Q: What is the target, and where is the site?

A: It is an HNH endonuclease, a nucleic-acid-cutting enzyme, or possibly one domain of it. The site spans helical surfaces, neighbouring loops and a little strand. The binder is a nanobody. All structures and binding changes here are a model's predictions, not experimental observations.

Q: These are the sequences, each numbered consecutively rather than by an antibody scheme.

Target: MTPKKKDRITSIKNSSKKKKLENPDLSGFFRLMLEELSTIRMSMTGKAIHFPTVCNVCHILPKRLYKSVATCRDNIVFLHESEHTVFDMYLDRMEFDKLETEFPFVWKYAVKKVLDMESRGMIKERGRLIIEIIDRYDRRKD

Starting nanobody: QVQLQESGGGLVQPGGSLRLSCAASGTFTLDGPMGWYRQAPGKERELVASISYIGNTNYAESVEGRFTISRDNVKNTLYLQMNSLKPEDTAMYYCRDGYEPSWGQGTQVTVSS

The two are predicted to dock like this:
Amino acid sequence: MTPKKKDRITSIKNSSKKKKLENPDLSGFFRLMLEELSTIRMSMTGKAIHFPTVCNVCHILPKRLYKSVATCRDNIVFLHESEHTVFDMYLDRMEFDKLETEFPFVWKYAVKKVLDMESRGMIKERGRLIIEIIDRYDRRKD
Amino acid sequence: QVQLQESGGGLVQPGGSLRLSCAASGTFTLDGPMGWYRQAPGKERELVASISYIGNTNYAESVEGRFTISRDNVKNTLYLQMNSLKPEDTAMYYCRDGYEPSWGQGTQVTVSS
């Protein structure tokens, strides 16, 4: 339940929601992701997601640091709330061995998508995460 | 790519049972998360049952206790055992892995009163 009205008409409920960023491209993208998740209602680990929220829409390459793919569907995994914080923590610390062992299917999917986006020239940022993923997983040089 | 083929639907009387099957073709293995979904005419598609990659199961409240999702790794097949069927269970049933966005043609289950 997000306030989408841009009118001057203030309501107590709408005026209290200041923390959400007002980026039309990103907000529209999250709405599309939630529509997709509402037909699936299952996380990428197989857990049921009865009431999809933005907490279930997880960026592989963080949207703040990789704006070139922030609204790219291939940069999204759907996770249950109980898994999202742990997954993000391992990504932030680049603990790839833990991603491989504790999120094996999700991480295999994520790496494939990142390398696909990279091969298509979609990722413009050269942060440490993309560099480390390429270094560890890209086997085309052999 | 991955192709999933649903089968086992049909016409059944209330209180009856059906077992749906979902077979994978090609090199795909059913070792990841999987779900069964259904869509009745004029309704949104809903998740009926899911199984995680480690085998944990979840069910919609409307079917819990009556439906059982299972996986046979030897046959590379996902199942949905449907018992105590009700007219409200009439729908097209689809299987889906957790990652492929495409839907198959499904298998029709009709519970006639």
């Amino acid at each position: 339940m997000t306030p989408k009205k841009k009118d001057r008409i203030t309501s107590i409920k709408n005026s209290s929601k200041k923390k959400k960023l007002e980026n039309p491209d990103l907000s529209g993208f999250f709405r599309l992701m939630l529509e997709e998740l509402s037909t699936i209602r299952m996380s990428m680990t197989g857990k049921a997601i009865h009431f999809p929220t933005v907490c279930n829409v997880c960026h592989i390459l963080p949207k703040r640091l990789y704006k070139s793919v922030a609204t790219c569907r291939d940069n999204i995994v759907f996770l249950h709330e109980s898994e999202h914080t742990v997954f993000d923590m391992y990504l932030d610390r680049m603990e790839f061995d833990k991603l491989e062992t504790e999120f094996p299917f999700v991480w295999k999917y994520a790496v494939k998508k990142v390398l696909d986006m990279e091969s298509r020239g979609m990722i413009k940022e050269r942060g440490r995460l993309i560099i480390e993923i390429i270094d560890r997983y890209d086997r085309r040089k052999d | 790519q991955v192709q999933l083929q649903e089968s086992g639907g049909g016409l059944v009387q209330p209180g009856g049972s059906l077992r749906l099957s979902c077979a994978a073709s090609g090199t795909f293995t059913l070792d990841g998360p999987m779900g069964w979904y259904r869509q009745a005419p004029g309704k949104e598609r809903e998740l009926v049952a899911s199984i995680s990659y480690i085998g944990n199961t979840n069910y919609a409240e409307s079917v819990e206790g009556r439906f059982t999702i299972s996986r046979d790794n030897v046959k590379n097949t996902l199942y949905l055992q449907m018992n105590s069927l009700k007219p409200e269970d009439t729908a097209m049933y689809y299987c889906r892995d957790g990652y492929e966005p495409s839907w198959g043609q499904g298998t029709q289950v009709t519970v006639s009163s």

The replacements are all in the nanobody, and each mutant is made from and compared with the working design, initially this one. What do proline 33 to phenylalanine, isoleucine 51 to leucine and tyrosine 99 to histidine do?

A: Together they are predicted to be deleterious. They touch all three binding loops, CDR1, CDR2 and CDR3 respectively. Neither the starting nanobody nor this mutant can be placed reliably on the target, so contacts offer no explanation.

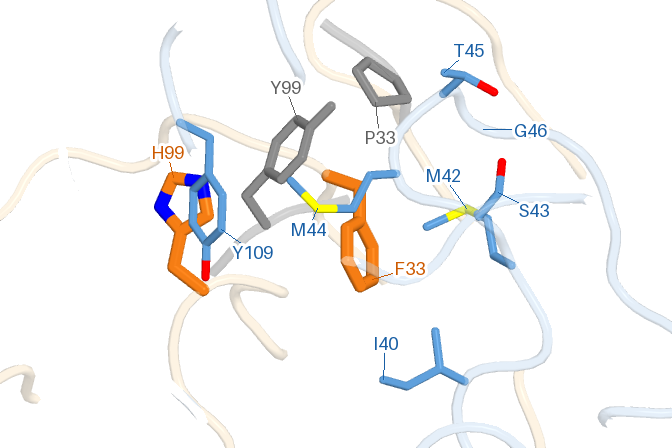
Tyrosine 99 to histidine and proline 33 to phenylalanine near target Met42, Met44 and Tyr109, with old side chains gray, new ones orange and target residues blue. In every panel, a dashed line is a polar contact in that particular model; some don't hold up in repeat predictions, and the text doesn't count them.

Q: What about proline 33 to asparagine and methionine 34 to alanine in CDR1, with asparagine 56 to serine in CDR2?

A: Predicted affinity decreases, and the placement stays uncertain. Position 34 usually points into a nanobody's core, so alanine might leave a cavity.

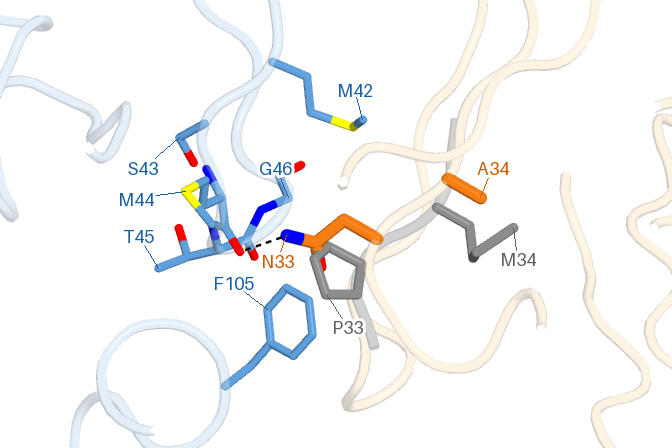
Proline 33 to asparagine and methionine 34 to alanine, with target Met42 to Gly46.

Q: Proline 33 to aspartate, with serine 50 to alanine and tyrosine 53 to phenylalanine in CDR2?

A: This is a poorer predicted binder. It adds a negative charge and removes two hydroxyls, but there is no dependable interface to judge them against.

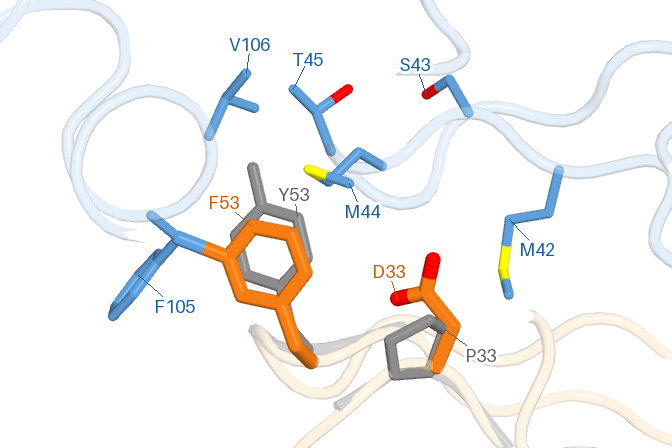
Tyrosine 53 to phenylalanine and proline 33 to aspartate, with target Met44 and Phe105.

Q: Aspartate 31 to phenylalanine and proline 33 to methionine?

A: The pair is expected to reduce affinity. A more hydrophobic CDR1 does not settle the binding mode here.

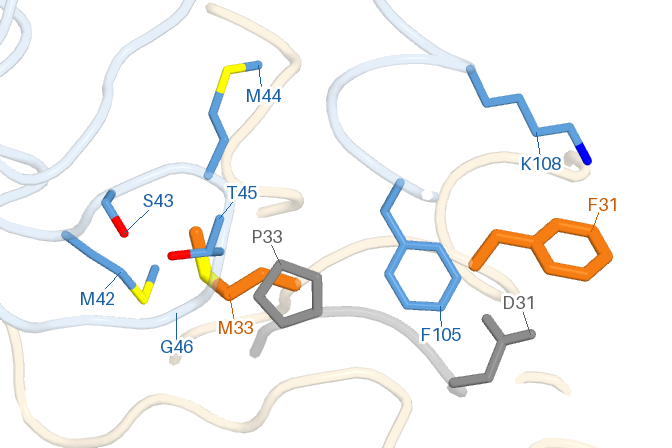
Proline 33 to methionine and aspartate 31 to phenylalanine, with target Met44, Phe105 and Lys108.

Q: In CDR3, arginine 96 to lysine and tyrosine 99 to glutamine?

A: They are predicted to be neutral. Lysine keeps the charge and glutamine gives up a ring, but a tie between two uncertain complexes says little about either position.

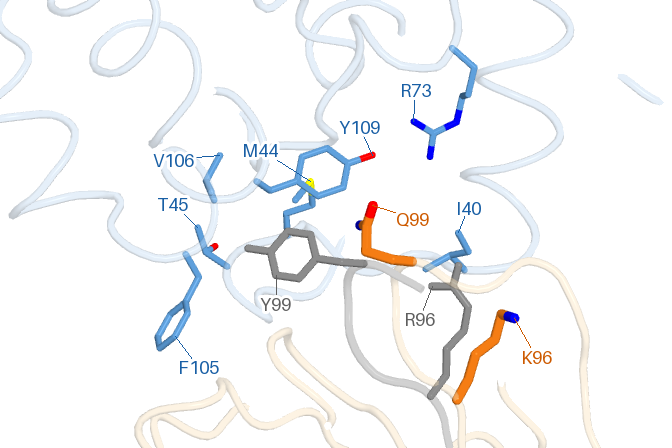
Tyrosine 99 to glutamine and arginine 96 to lysine, with target Ile40, Phe105 and Tyr109.

Q: Proline 33 to aspartate and tyrosine 99 to aspartate?

A: These are predicted to destabilize the complex. Carboxylates are costly to bury, though the orientation is too doubtful to say whether that happens.

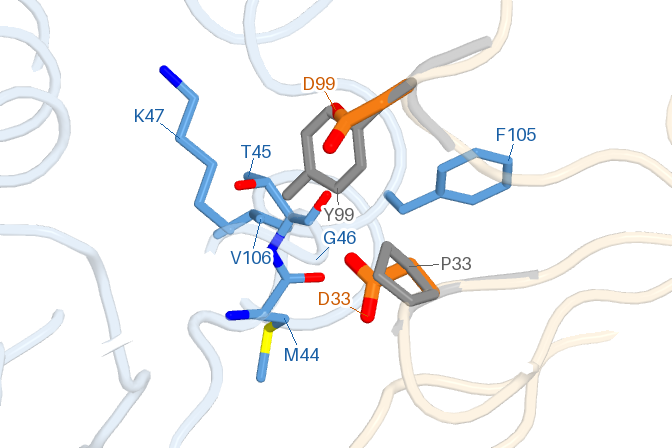
Tyrosine 99 to aspartate and proline 33 to aspartate, with target Met44, Lys47 and Phe105.

Q: Glycine 32 to alanine and proline 33 to methionine?

A: Predicted affinity decreases. Glycine and proline both shape a backbone, so CDR1 may change conformation, but no reliable contacts are available to check.

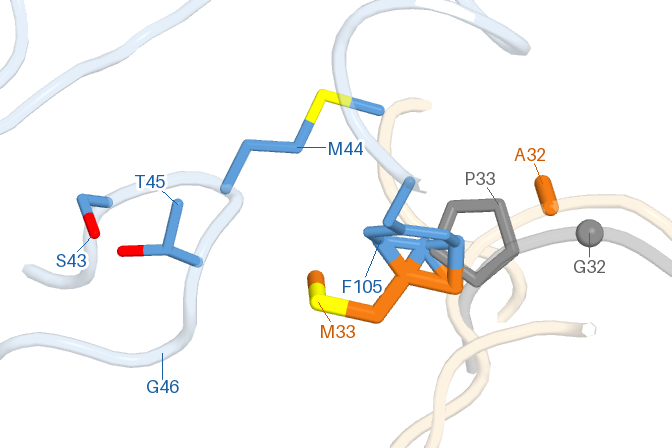
Proline 33 to methionine and glycine 32 to alanine, with target Ser43 to Gly46 and Phe105.

Q: Proline 33 to glutamine, asparagine 58 to glutamine and glycine 98 to serine?

A: This set, which puts a new polar side chain in each loop, is predicted to be deleterious. The docking remains unresolved, and so does the cause.

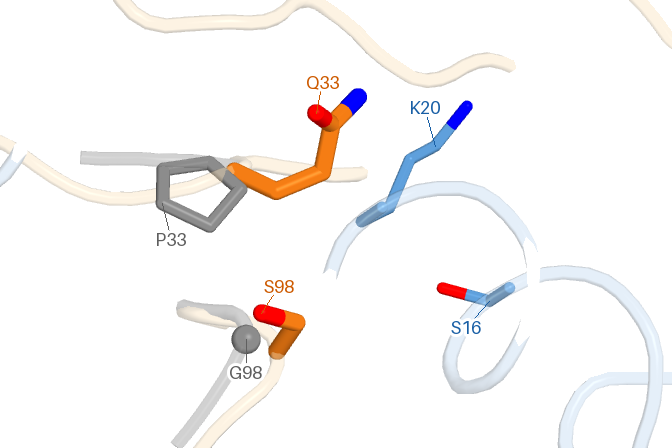
Proline 33 to glutamine and glycine 98 to serine, with target Ser16 and Lys20.

Q: Tyrosine 53 to phenylalanine and tyrosine 99 to arginine?

A: Predicted affinity is about the same. Dropping a hydroxyl from CDR2 and adding a charge to CDR3 leaves the nanobody without a defined position.

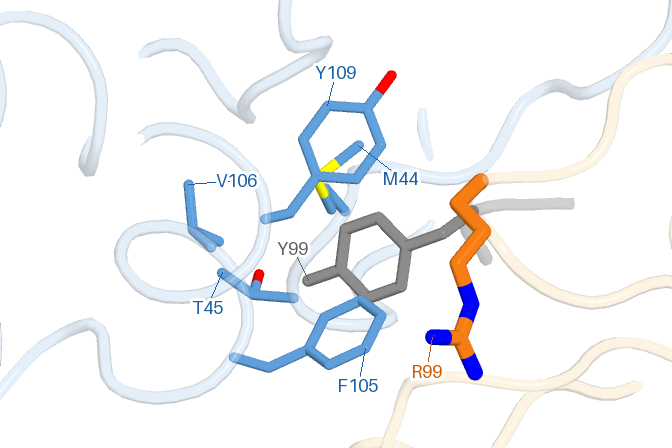
Tyrosine 99 to arginine, with target Met44, Phe105 and Tyr109.

Q: Proline 33 to glutamate and tyrosine 99 to aspartate?

A: The mutant is a poorer predicted binder, like the earlier acidic pair, and again has no trustworthy contacts. The target is rich in lysine, but adding negative charge at these positions appears insufficient.

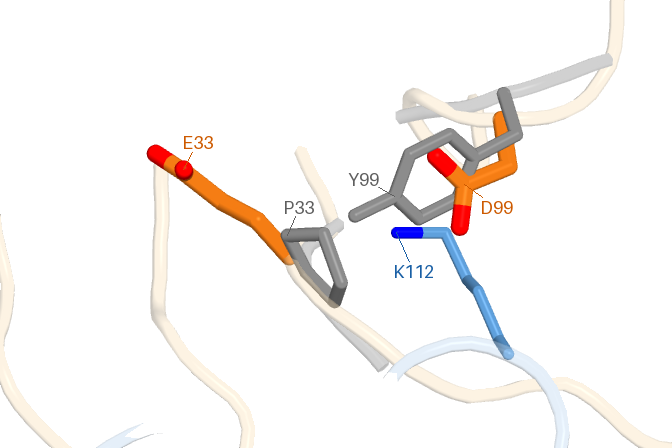
Tyrosine 99 to aspartate and proline 33 to glutamate, with target Lys112.

Q: Glycine 35 to aspartate, serine 52 to asparagine and aspartate 97 to lysine?

A: They are expected to reduce affinity. CDR1 gains a charge, CDR2 gains an amide and a CDR3 charge is reversed. With the placement still unclear, none can be singled out.

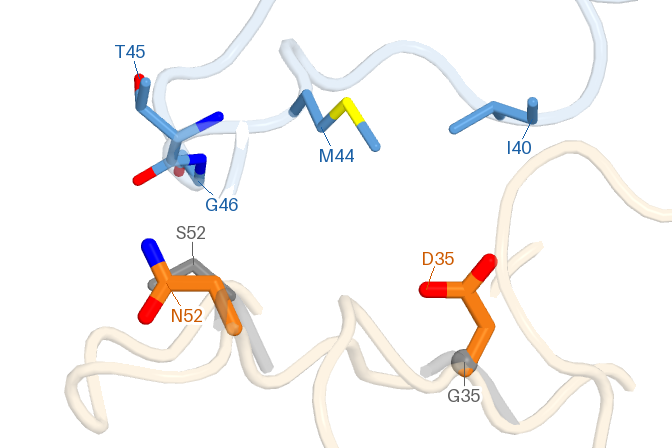
Serine 52 to asparagine and glycine 35 to aspartate, with target Ile40, Met44 and Thr45.

Q: Aspartate 31 to tyrosine and glycine 98 to tyrosine?

A: These are predicted to be beneficial, and the mutant becomes the working design. The nanobody now has a well-defined position. Its Tyr31 rests against target Phe105 and Lys108. Its Tyr98, where there was no side chain, lies among target Ile40, Ser43, Met44 and Phe78 and hydrogen-bonds to the Phe78 backbone. Rings that cover hydrophobic surface while offering a polar tip plausibly anchor the loops, though their separate shares are unknown.

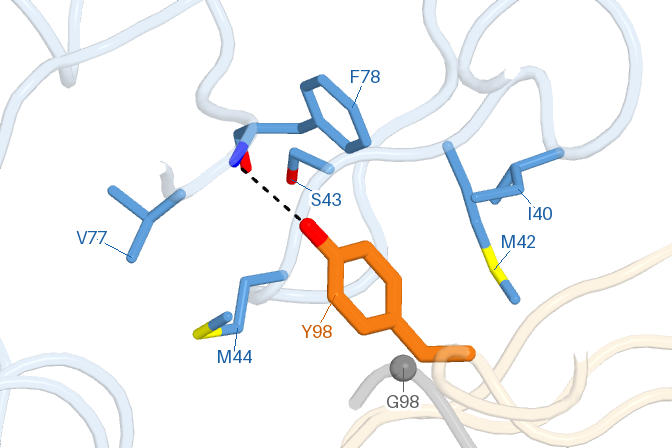
Glycine 98 to tyrosine, with target Ile40, Ser43, Met44 and Phe78.

Q: Proline 33 to threonine, arginine 96 to tryptophan and proline 101 to arginine?

A: Predicted affinity increases greatly, and all three join the working design.

The binder's Pro33 lay against target Met42, Met44, Thr45 and Gly46. Thr33 keeps the methionines, exchanges the others for Phe105 and hydrogen-bonds to the Met44 backbone, which proline cannot do as a donor. The binder's Arg96 hydrogen-bonded to target Thr39, whereas Trp96 sets a broad nonpolar face against target Ile40. Pro101 in CDR3 had no persistent partner, but Arg101 forms a salt bridge with target Asp74, hydrogen-bonds to Tyr109 and leans on Tyr109 and Arg73. The nearby positive charges of target Arg73 and Lys113 may offset part of that.

Elsewhere, the binder's Tyr31 gains a hydrogen bond to target Lys108, and its Arg45 and Ser50 meet target Thr39 and Met42 respectively. Its Ser50 and Tyr98 lose backbone hydrogen bonds to target Gly46 and Phe78, and its Ile54 leaves target Phe105. With so much shifting, the credit belongs to the set.

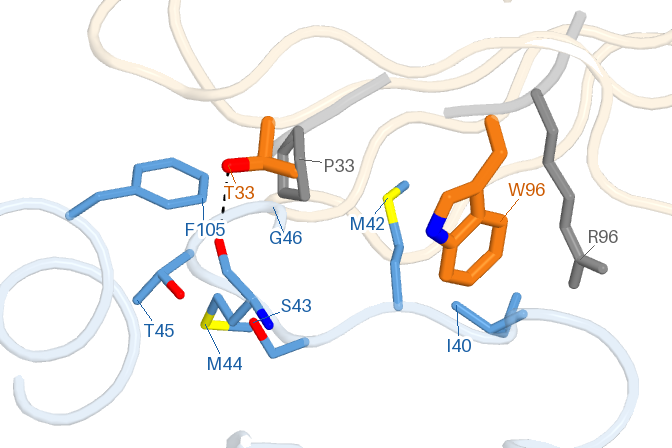
Proline 33 to threonine and arginine 96 to tryptophan, with target Ile40, Met42, Met44 and Phe105.

Q: Serine 52 to glycine and arginine 101 to histidine?

A: The pair is predicted to destabilize the complex. The binder's His101 still touches and hydrogen-bonds to target Tyr109, but loses the Asp74 salt bridge and the Arg73 contact. This suggests that arginine's reach and charge are worth the nearby repulsion. The binder's Ser52 only grazed target Thr45 and Gly46, and Gly52 just brushes Thr45. Its Asn56 gains a bond to the target's Thr45 backbone, while its Arg45 leaves target Thr39.

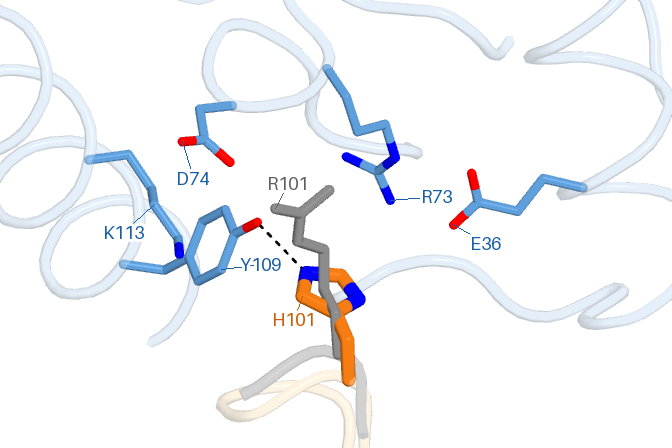
Arginine 101 to histidine, with target Arg73, Asp74, Tyr109 and Lys113.

Q: Tyrosine 31 to histidine and serine 50 to threonine?

A: They are predicted to be neutral, so the working design stays. The binder's His31 only skims target Lys108, giving up tyrosine's hydrogen bond there and its contact with Phe105. Thr50 meets target Met42 as serine did, and the binder's Asn58 loses its bond to the target's Gly46 backbone. The contacts do not explain why these losses cost so little.

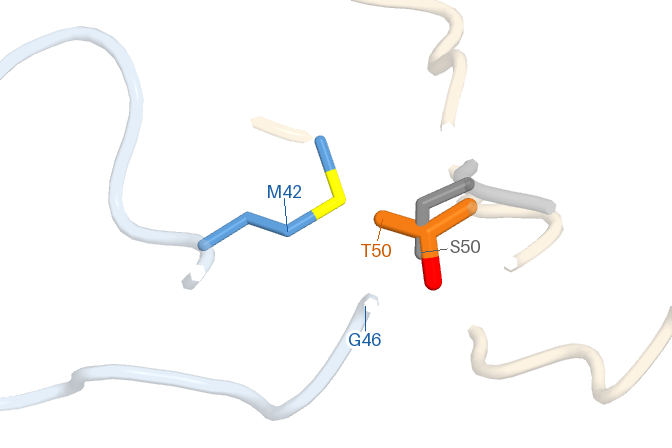
Serine 50 to threonine, with target Met42 and Gly46.

Q: Tyrosine 98 to arginine and tyrosine 99 to lysine?

A: These are expected to reduce affinity sharply, and the nanobody can no longer be placed with confidence. In the working design, Tyr98 sits among target Ile40, Met42, Ser43, Met44, Phe78 and Phe105, hydrogen-bonding to the Met42 backbone. Tyr99 lies along target Phe105, Lys108, Tyr109 and Lys112. Flexible cations probably suit neither the hydrophobic patch nor its lysine-lined border.

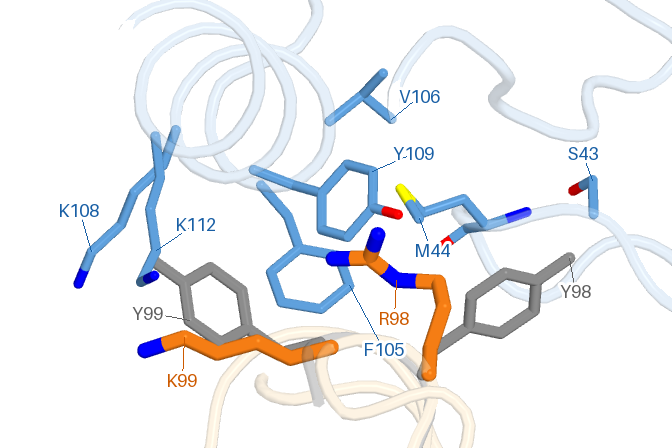
Tyrosine 98 to arginine and tyrosine 99 to lysine, with target Met44, Phe105, Lys108 and Lys112.

Q: Serine 52 to asparagine and asparagine 58 to leucine?

A: The pair is predicted to stabilize the complex, and both enter the working design. Where serine made only glancing contact, the binder's longer Asn52 hydrogen-bonds to the target's Thr45 backbone. Leu58 trades asparagine's bond to the target's Gly46 backbone for nonpolar contact with Ala48. CDR2 thus seems to hold this target loop by both its backbone and a side chain. Asn52 also appeared in an earlier, poorer predicted binder, but in a different background with different companions.

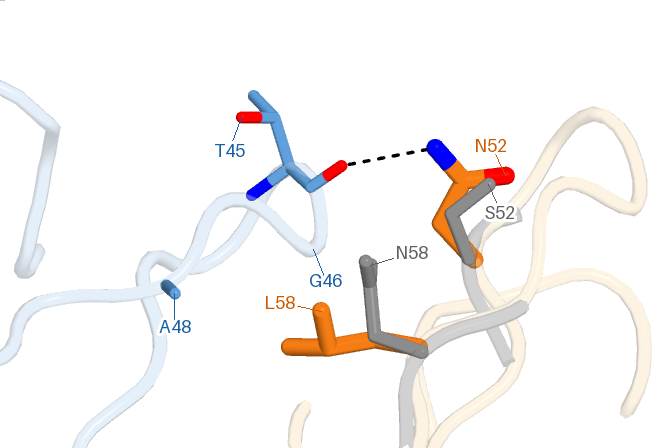
Asparagine 58 to leucine and serine 52 to asparagine, with target Thr45, Gly46 and Ala48.

Q: Tyrosine 98 to phenylalanine and tyrosine 99 to histidine?

A: Predicted affinity decreases. The binder's Phe98 keeps most of tyrosine's neighbours but loses target Phe78 and the hydrogen bond to the Met42 backbone. His99 retains target Phe105 while losing Lys108, Tyr109 and Lys112. The missing hydroxyl, the smaller ring or both may be responsible.

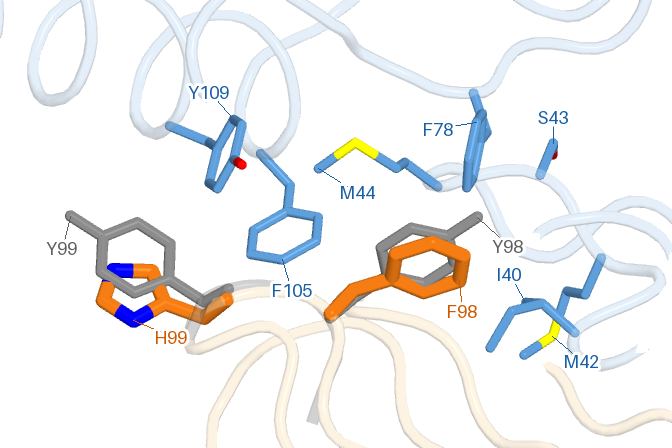
Tyrosine 98 to phenylalanine and tyrosine 99 to histidine, with target Met42, Phe78, Phe105 and Tyr109.

Q: Which design is best overall?

A: The working design with Tyr31, Thr33, Asn52, Leu58, Trp96, Tyr98 and Arg101. It is a far better predicted binder than the start, with a confidently modelled interface.

Final nanobody: QVQLQESGGGLVQPGGSLRLSCAASGTFTLYGTMGWYRQAPGKERELVASINYIGNTLYAESVEGRFTISRDNVKNTLYLQMNSLKPEDTAMYYCWDYYERSWGQGTQVTVSS

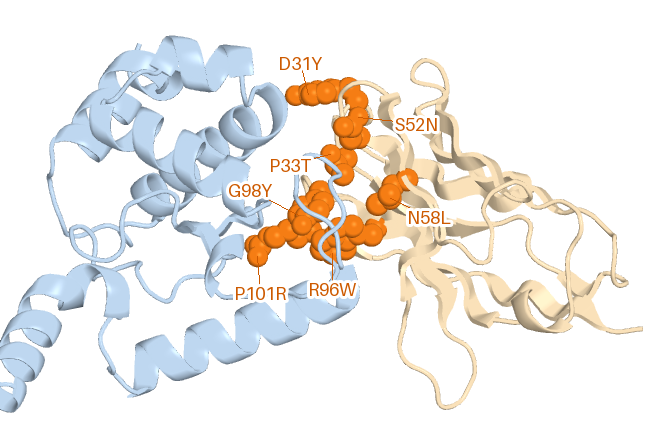
The final complex, with the target pale blue, the binder pale orange and side chains that differ from the start as orange spheres.

Q: What does this target want from a binder?

A: The predictions favor aromatic cover for its hydrophobic surface. The binder's Tyr98 occupies the patch around target Ile40, Met42, Met44 and Phe78, and its Tyr99 spans the helix from target Phe105 to Lys112. Its Trp96 joins framework Tyr37 and Trp103 against target Ile40.

Around that centre, they favor small polar side chains at binder positions 33 and 52 that bond to the target's loop backbone, leucine at 58 against target Ala48, and a long cation at 101 reaching target Asp74. Binder positions 31 and 50 seem more tolerant.

They disfavor making binder positions 98 and 99 both cationic, trimming both tyrosines, or pairing histidine at 101 with glycine at 52. Because replacements always came in groups, each single-position preference remains an inference.